The target was a helix-turn-helix transcriptional regulator from Desulfovibrionaceae.

Target sequence: MFKSNIKKIMNEKKVTIRDAVEVSGLSSATIHKLRDDEGIAECRLSTLAKIGSALGVKTKRLYDEVEDRMVEKE

Starting nanobody, numbered sequentially: QVQLQESGGGLVQAGGSLRLSCAASGNVRSIVGTGWYRQAPGKERELVASIQYWGSTDYADSVKGRFTISRDNAKNTVYLQMNSLKPEDTAVYYCAARLIDDPILDDSGEGSYKYWGQGTQVTVSS

A model of the two together, with the target as the first chain:
């Protein structure tokens, strides 16, 4: 299971979706999909590399591989 | 493809100031980061300052508080304002650009900078 870190990184760097579209050339629909855990799991690695380059972070920092997220409920 | 042209180097007295410029041409819309590096004789090239497209900046500890990187998007030009210059700042200063298609591959970030200017000499005398 994958967790997207893209929303967190964009917030920390104060990058809007419009900024990400402009720099990466990806559509806003693609950016929204990448910000979602299910969406990032379905994307091409080349798309991840592009948004990583646009945000100035290594591709591997865009996501985490995690166990079932319902287990974290407390 | 991008080309980078540095300017503003020269000879200056210690305590003085210089402003370096890095003008970009070609496929400038693909540029997502610009950095200034320097190399003194007998030393390894080192990052001085970098600026990302949306304004995030980073500085080497040795220049914090004295150097400021900035960008003019209308002119596709990145500046390095160097104040309170010391003889230790003597080096060739290089402008480097990272494009959207060049992912960050290492912690230094230098390997991701594929386009480099020819360098401009900065000499600080006492």
């Amino acid at each position: 299971m994958f967790k997207s870190n893209i929303k967190k990184i964009m917030n920390e760097k104060k990058v809007t979706i419009r900024d990400a579209v402009e720099v990466s050339g990806l559509s806003s629909a693609t950016i929204h999909k990448l910000r979602d855990d299910e969406g990032i799991a379905e994307c091409r690695l080349s798309t991840l590399a592009k948004i990583g380059s646009a945000l100035g972070v290594k591709t591997k920092r865009l996501y985490d591989e995690v166990e079932d997220r319902m287990v974290e409920k407390e | 493809q991008v080309q980078l042209q540095e300017s503003g180097g020269g000879l200056v007295q210690a305590g003085g100031s210089l402003r370096l410029s890095c003008a970009a041409s070609g496929n400038v819309r693909s540029i997502v980061g610009t950095g200034w590096y320097r190399q003194a004789p007998g030393k390894e090239r080192e990052l001085v300052a970098s600026i990302q497209y949306w304004g995030s900046t980073d500085y080497a500890d040795s220049v914090k508080g004295r150097f400021t990187i900035s960008r003019d998007n209308a002119k596709n030009t990145v500046y390095l304002q160097m104040n309170s210059l010391k003889p230790e700042d003597t080096a060739v200063y290089y402008c480097a650009a990272r494009l959207i298609d060049d992912p960050i591959l290492d912690d230094s970030g230098e390997g991701s900078y594929k386009y480099w200017g020819q360098g401009t000499q900065v000499t600080v005398s006492s």

All structures and binding effects here were computed rather than measured, and may be mistaken.

## Candidate 1: I100A

I100A decreased predicted affinity relative to the starting design, which served as the template, the best design so far. In the binder's CDR3, Ile100 had rested against target Lys50, Ser53 and Ala54, with a backbone hydrogen bond to Ser53. Alanine yielded no reliable complex, probably because a methyl group covered too little of this helix. The replacement was dropped.

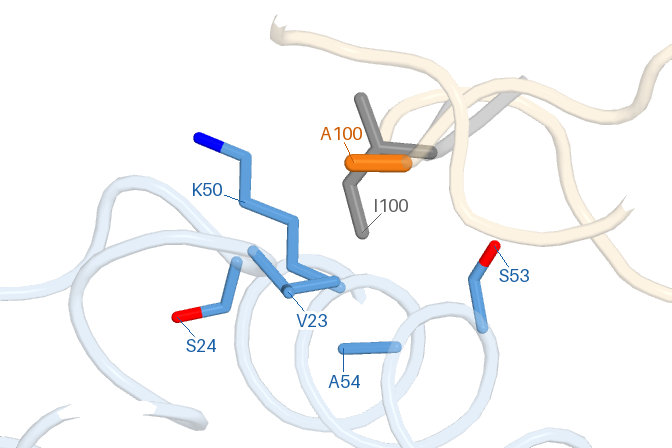
I100A near target Lys50, Ser53 and Ala54, with the old side chain gray, the new one orange and target residues blue. Here and below, any dashes link polar atoms that lie close in one sampled model; the text counts only contacts that most of the models share.

## Candidate 2: Y53K

Y53K left predicted affinity essentially unchanged and was not retained. In CDR2, lysine lost the tyrosine's hydrogen bond to target Glu22 but still touched Val23. Its long aliphatic stem may have substituted for the ring.

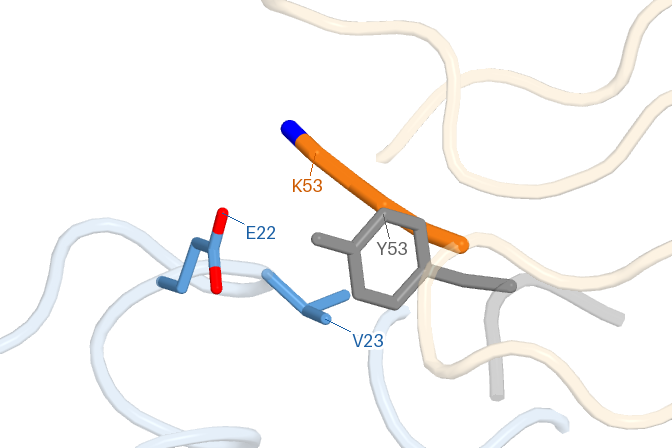
Y53K beside target Glu22 and Val23.

## Candidate 3: R29N + R98N + I104P

R29N + R98N + I104P brought a predicted loss, leaving the template unchanged. Binder Arg29 had no stable contact, but Arg98 had hydrogen-bonded to target Ser53, and Ile104 had lain along the target's Gly56–Lys58 loop. No dependable pose emerged, and either CDR3 replacement could have been responsible.

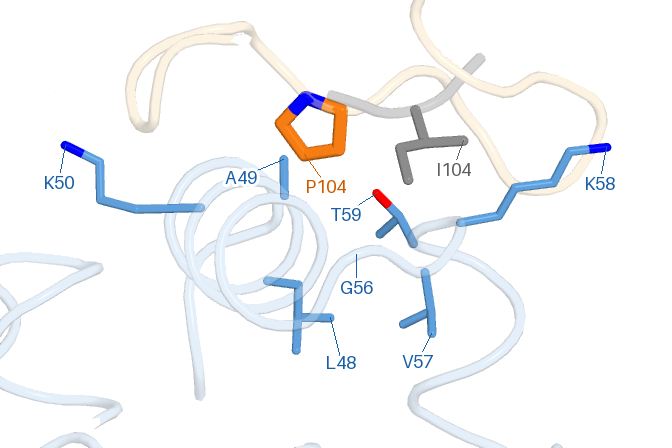
I104P overlaid on the earlier pose, near target Gly56, Val57 and Lys58.

## Candidate 4: S30G + G33V + I100V

Predicted affinity increased with S30G + G33V + I100V, which became the template. Binder Val100 kept the contacts with target Ser53 and Ala54 and exchanged Lys50 for Val23. Binder Val32 gained target Ala54, while binder Trp54 left Val23. The smaller branched side chain may have fitted better, although the two CDR1 replacements, neither making steady contact, could have helped indirectly.

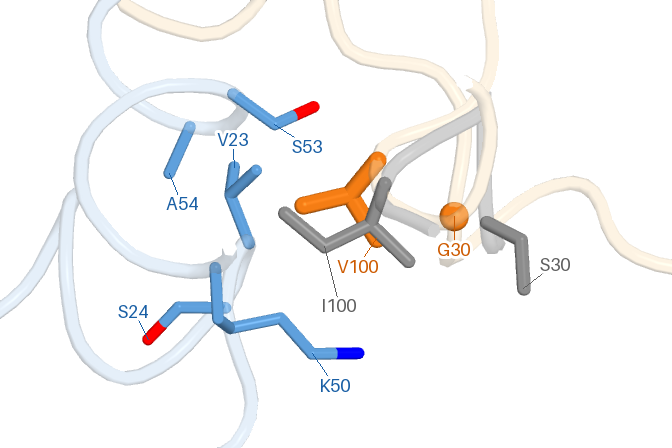
I100V and S30G, with target Val23, Lys50, Ser53 and Ala54.

## Candidate 5: Q52F + P103Y

Q52F + P103Y gave a predicted gain and was carried forward. Binder Tyr103 reached target Ala49, where proline had made no lasting contact, whereas Phe52 stayed off the target. Binder Tyr53 also gained target Ala54, and Trp54 lost target Asp19. An added aromatic surface against the helix was a plausible cause, though not an isolated one.

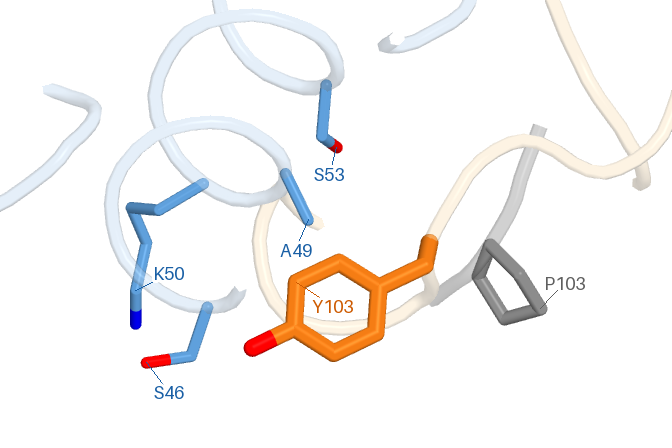
P103Y near target Ala49, Lys50 and Ser53.

## Candidate 6: R29S + G30S + W54Y

A large predicted loss followed R29S + G30S + W54Y, and the template stood. Binder positions 29 and 30 only grazed the target before and after. Trp54 had covered target Lys13, Val15 and Leu55, but tyrosine missed Leu55, suggesting that the smaller ring could not span this patch. Binder Val100 also traded packing on target Ser53 for Ser24.

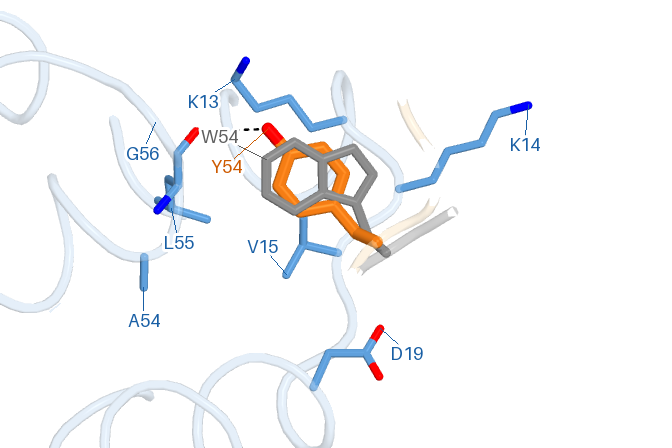
W54Y with target Lys13, Val15 and Leu55.

## Candidate 7: L99S

L99S increased predicted affinity and joined the template. Both leucine and serine merely brushed target Ser53, so direct contact did not explain the result. Binder Tyr103 newly packed against Ser53, hinting that CDR3 had settled differently.

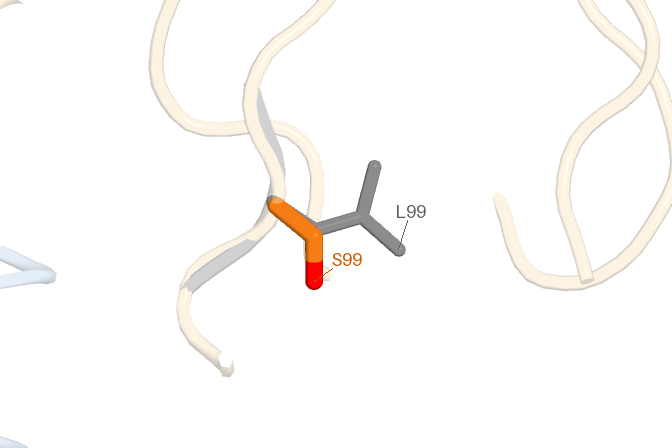
L99S, with no target residue near enough to be drawn.

## Candidate 8: G30W + Y103D + G109H

With G30W + Y103D + G109H, predicted affinity fell sharply, and no credible complex remained. The two binder glycines had been peripheral, while Tyr103 had covered target Ala49, Lys50 and Ser53. Aspartate offered little surface for such packing, though bulk at either glycine might also have interfered.

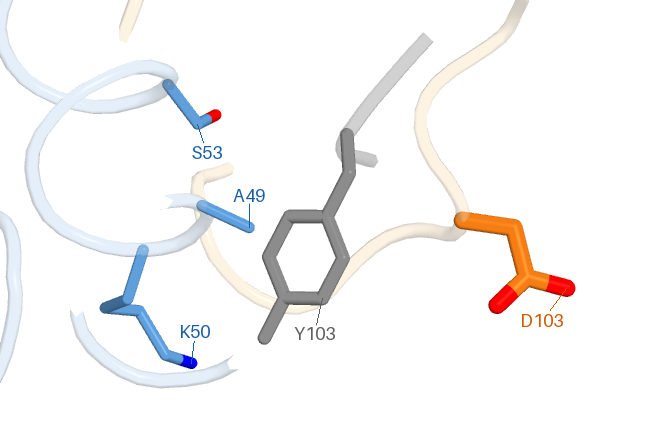
Y103D overlaid on the earlier pose, beside target Ala49, Lys50 and Ser53.

## Candidate 9: Y103H + D107E + G109Y

Y103H + D107E + G109Y lowered predicted affinity. Binder His103 and Tyr109 made no steady contact, and Glu107 lost the salt bridge that aspartate had formed with target Lys58. Binder Leu105, which in the template lay along target Gly56–Lys58, also disengaged. Conserving the negative charge had not been enough to preserve the ion pair in this combination.

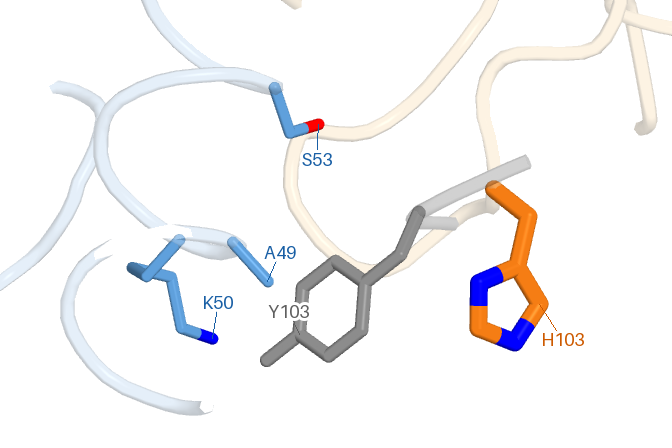
Y103H beside target Ala49, Lys50 and Ser53.

## Candidate 10: W54R

W54R alone caused a large predicted loss. Arginine kept target Val15, formed a salt bridge with Asp19 and hydrogen-bonded to the Lys14 backbone, but gave up Lys13 and Leu55. Binder Tyr53 and Tyr103 lost packing too. The new polar bonds, which compete with water, apparently could not make up for the indole's broad nonpolar face.

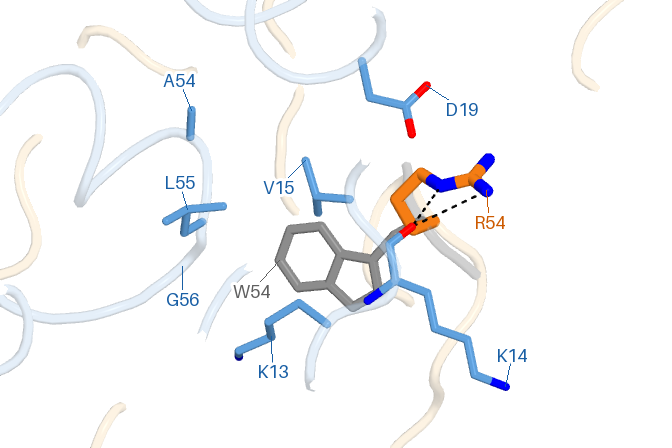
W54R with target Lys13, Lys14, Val15, Asp19 and Leu55.

## Candidate 11: Y53S + W54Y + V100E

Predicted affinity dropped steeply with Y53S + W54Y + V100E, and no pose could be trusted. In the template, binder Tyr53 packed against target Val15, Asp19, Val23 and Ala54 and hydrogen-bonded to the Ala54 backbone. Serine removed that ring while two other packing residues changed, so the causes were inseparable.

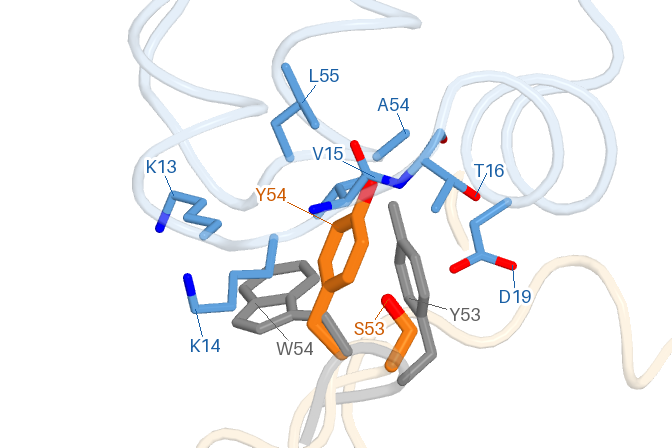
W54Y and Y53S overlaid on the earlier pose, near target Val15, Asp19, Ala54 and Leu55.

## Candidate 12: W54Y + V100E

W54Y + V100E also produced a large predicted loss, with no reliable pose even though binder Tyr53 was intact. Because Tyr54 had allowed a complex in candidate 6, suspicion fell on Glu100, which would bring a charge against nonpolar target Val23 and Ala54.

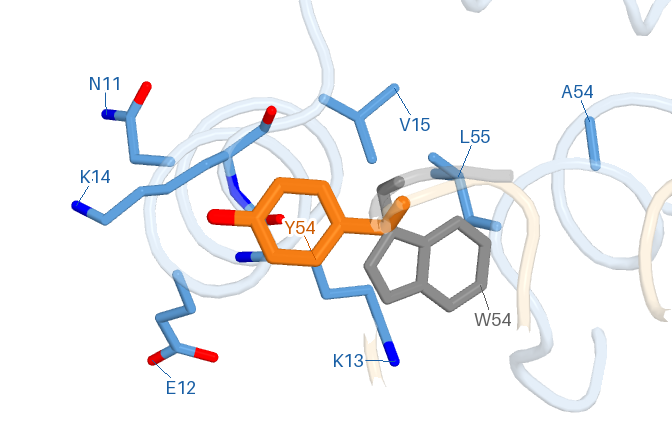
W54Y overlaid on the earlier pose, near target Lys13, Val15 and Leu55.

## Candidate 13: Y53L

Y53L greatly decreased predicted affinity and left the binding mode uncertain. Leucine was hydrophobic but lacked tyrosine's reach, flat ring and hydroxyl. Lysine had been tolerated in candidate 2, when this binder position touched less of the target, so it had probably become more demanding since.

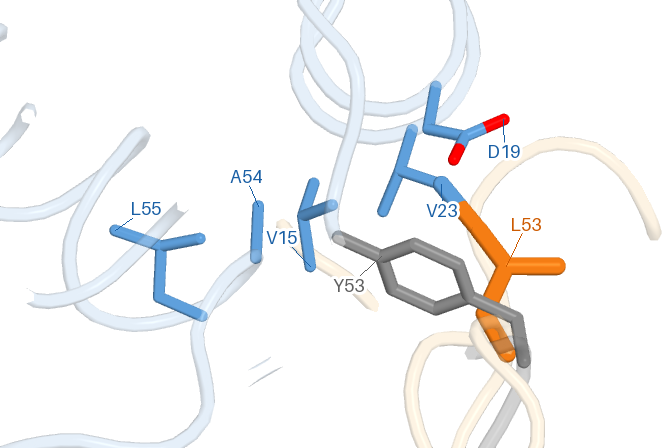
Y53L among target Val15, Asp19, Val23 and Ala54.

## Candidate 14: Y103L

The outcome of Y103L was a predicted loss. Leucine only skimmed target Ala49, where tyrosine had covered Ala49, Lys50 and Ser53. Binder Ile104 took over part of the target loop from Leu105, and Trp54 gained a hydrogen bond to the target's Lys13 backbone. These gains evidently did not replace the ring's packing.

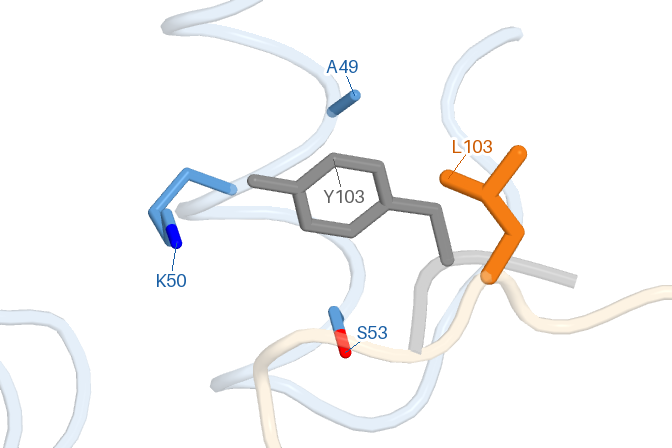
Y103L beside target Ala49, Lys50 and Ser53.

## Candidate 15: R98Y + V100I + D107A

R98Y + V100I + D107A led to a large predicted loss and no convincing complex. Isoleucine had been accommodated at binder position 100 in the starting design. The likelier causes were removal of Arg98, which hydrogen-bonded to target Ser53, and of Asp107, which paired with target Lys58.

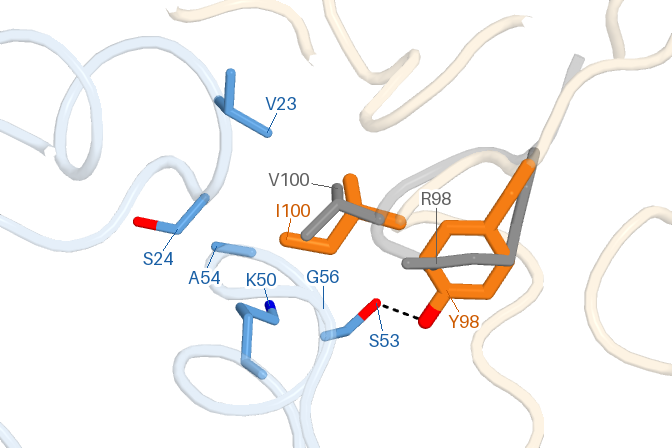
V100I and R98Y near target Val23, Ser53 and Ala54.

## Candidate 16: S99Y + V100F + G109R

For S99Y + V100F + G109R, predicted affinity was far lower, with no dependable pose. All three replacements enlarged CDR3 side chains. Phenylalanine may have crowded the site that binder Val100 occupied between target Val23 and Ala54, though the peripheral replacements could have distorted the loop.

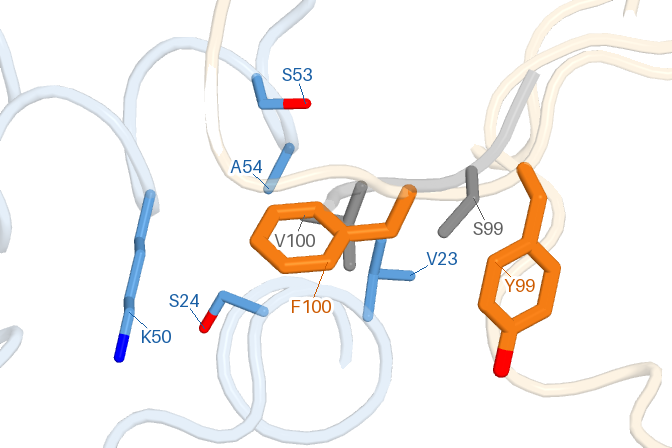
V100F and S99Y near target Val23, Ser53 and Ala54.

## Candidate 17: Y53P + D101E + D107R

Y53P + D101E + D107R markedly reduced predicted affinity, and the complex could not be placed reliably. Proline removed the binder's Tyr53 ring, Glu101 lengthened the partner of target Lys50, and Arg107 put a positive charge where aspartate had paired with target Lys58. Any of these could have contributed.

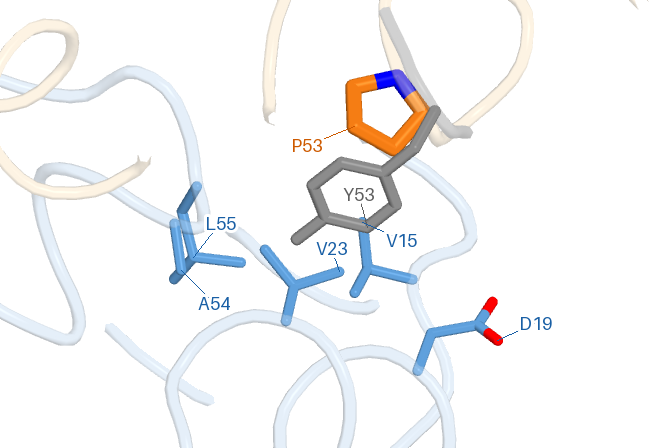
Y53P overlaid on the earlier pose, near target Val15, Asp19, Val23 and Ala54.

## Candidate 18: G30D + V100L

A large predicted loss accompanied G30D + V100L, again without a trustworthy pose. Leucine branches farther from the backbone than valine and may have fitted poorly against target Val23 and Ala54. Alternatively, aspartate may have disturbed CDR1, where Gly30 had lightly touched Val23.

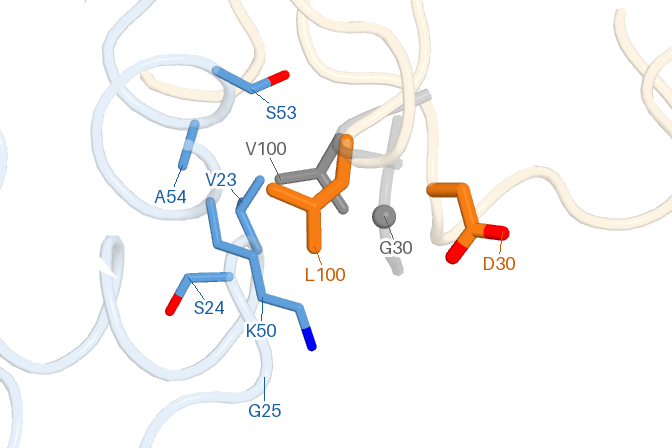
V100L and G30D, with target Val23, Ser24, Ser53 and Ala54.

## Candidate 19: G30Y + W54H + D106Q

G30Y + W54H + D106Q decreased predicted affinity substantially. Binder Tyr30 made no steady contact, and position 106 remained marginal. His54 touched target Val15 and Asp19 but missed Lys13 and Leu55. Binder Tyr53 and Tyr103 lost packing, although Ile104 gained the target loop. The resemblance to W54R suggested that losing the indole mattered most.

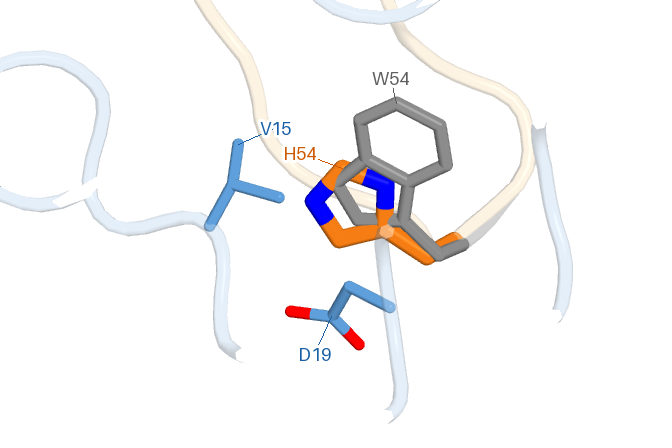
W54H near target Val15 and Asp19, with the old binder overlaid on the new pose.

## What the target favored

Candidate 7 was the best design overall, carrying S30G + G33V + Q52F + L99S + I100V + P103Y. Its interface was modelled confidently, with predicted affinity far above that of the starting design.

Final sequence: QVQLQESGGGLVQAGGSLRLSCAASGNVRGIVVTGWYRQAPGKERELVASIFYWGSTDYADSVKGRFTISRDNAKNTVYLQMNSLKPEDTAVYYCAARSVDDYILDDSGEGSYKYWGQGTQVTVSS

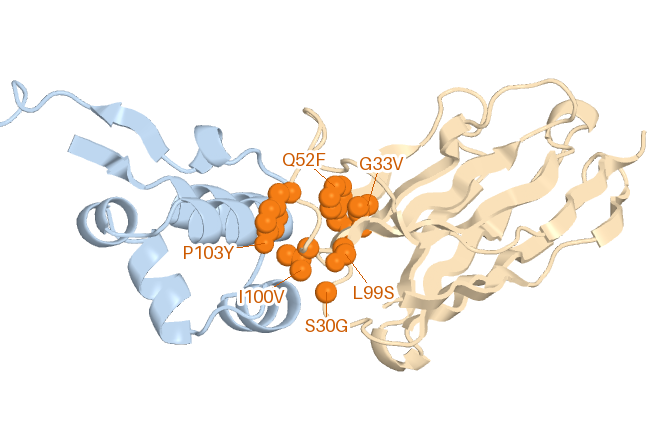
The final complex, with the target pale blue, the binder pale orange and side chains that differ from the start as orange spheres.

The predictions favored large aromatic residues at three binder positions: Tyr53 against target Val15, Asp19, Val23 and Ala54; Trp54 across Lys13, Val15 and Leu55; and Tyr103 along Ala49, Lys50 and Ser53. Binder position 100 appeared to need a compact, β-branched side chain, preferably valine, and serine was preferred to leucine at 99.

Around this core, target Ser53 made hydrogen bonds with binder Arg98 and the backbones of Val100 and Asp102. Binder Asp101 and Asp107 paired with target Lys50 and Lys58, while binder Val32 covered Ala54 and Leu105 lined the Gly56–Lys58 loop. The Arg98, Asp101 and Asp107 side chains were replaced only in combinations, so their individual importance remained uncertain.

The predictions argued against trading the three aromatic residues for smaller or aliphatic ones, or exchanging Trp54's packing for polar bonds. Less conclusively, they disfavored disrupting the salt bridges or placing a charged, bulky or very small residue at binder position 100.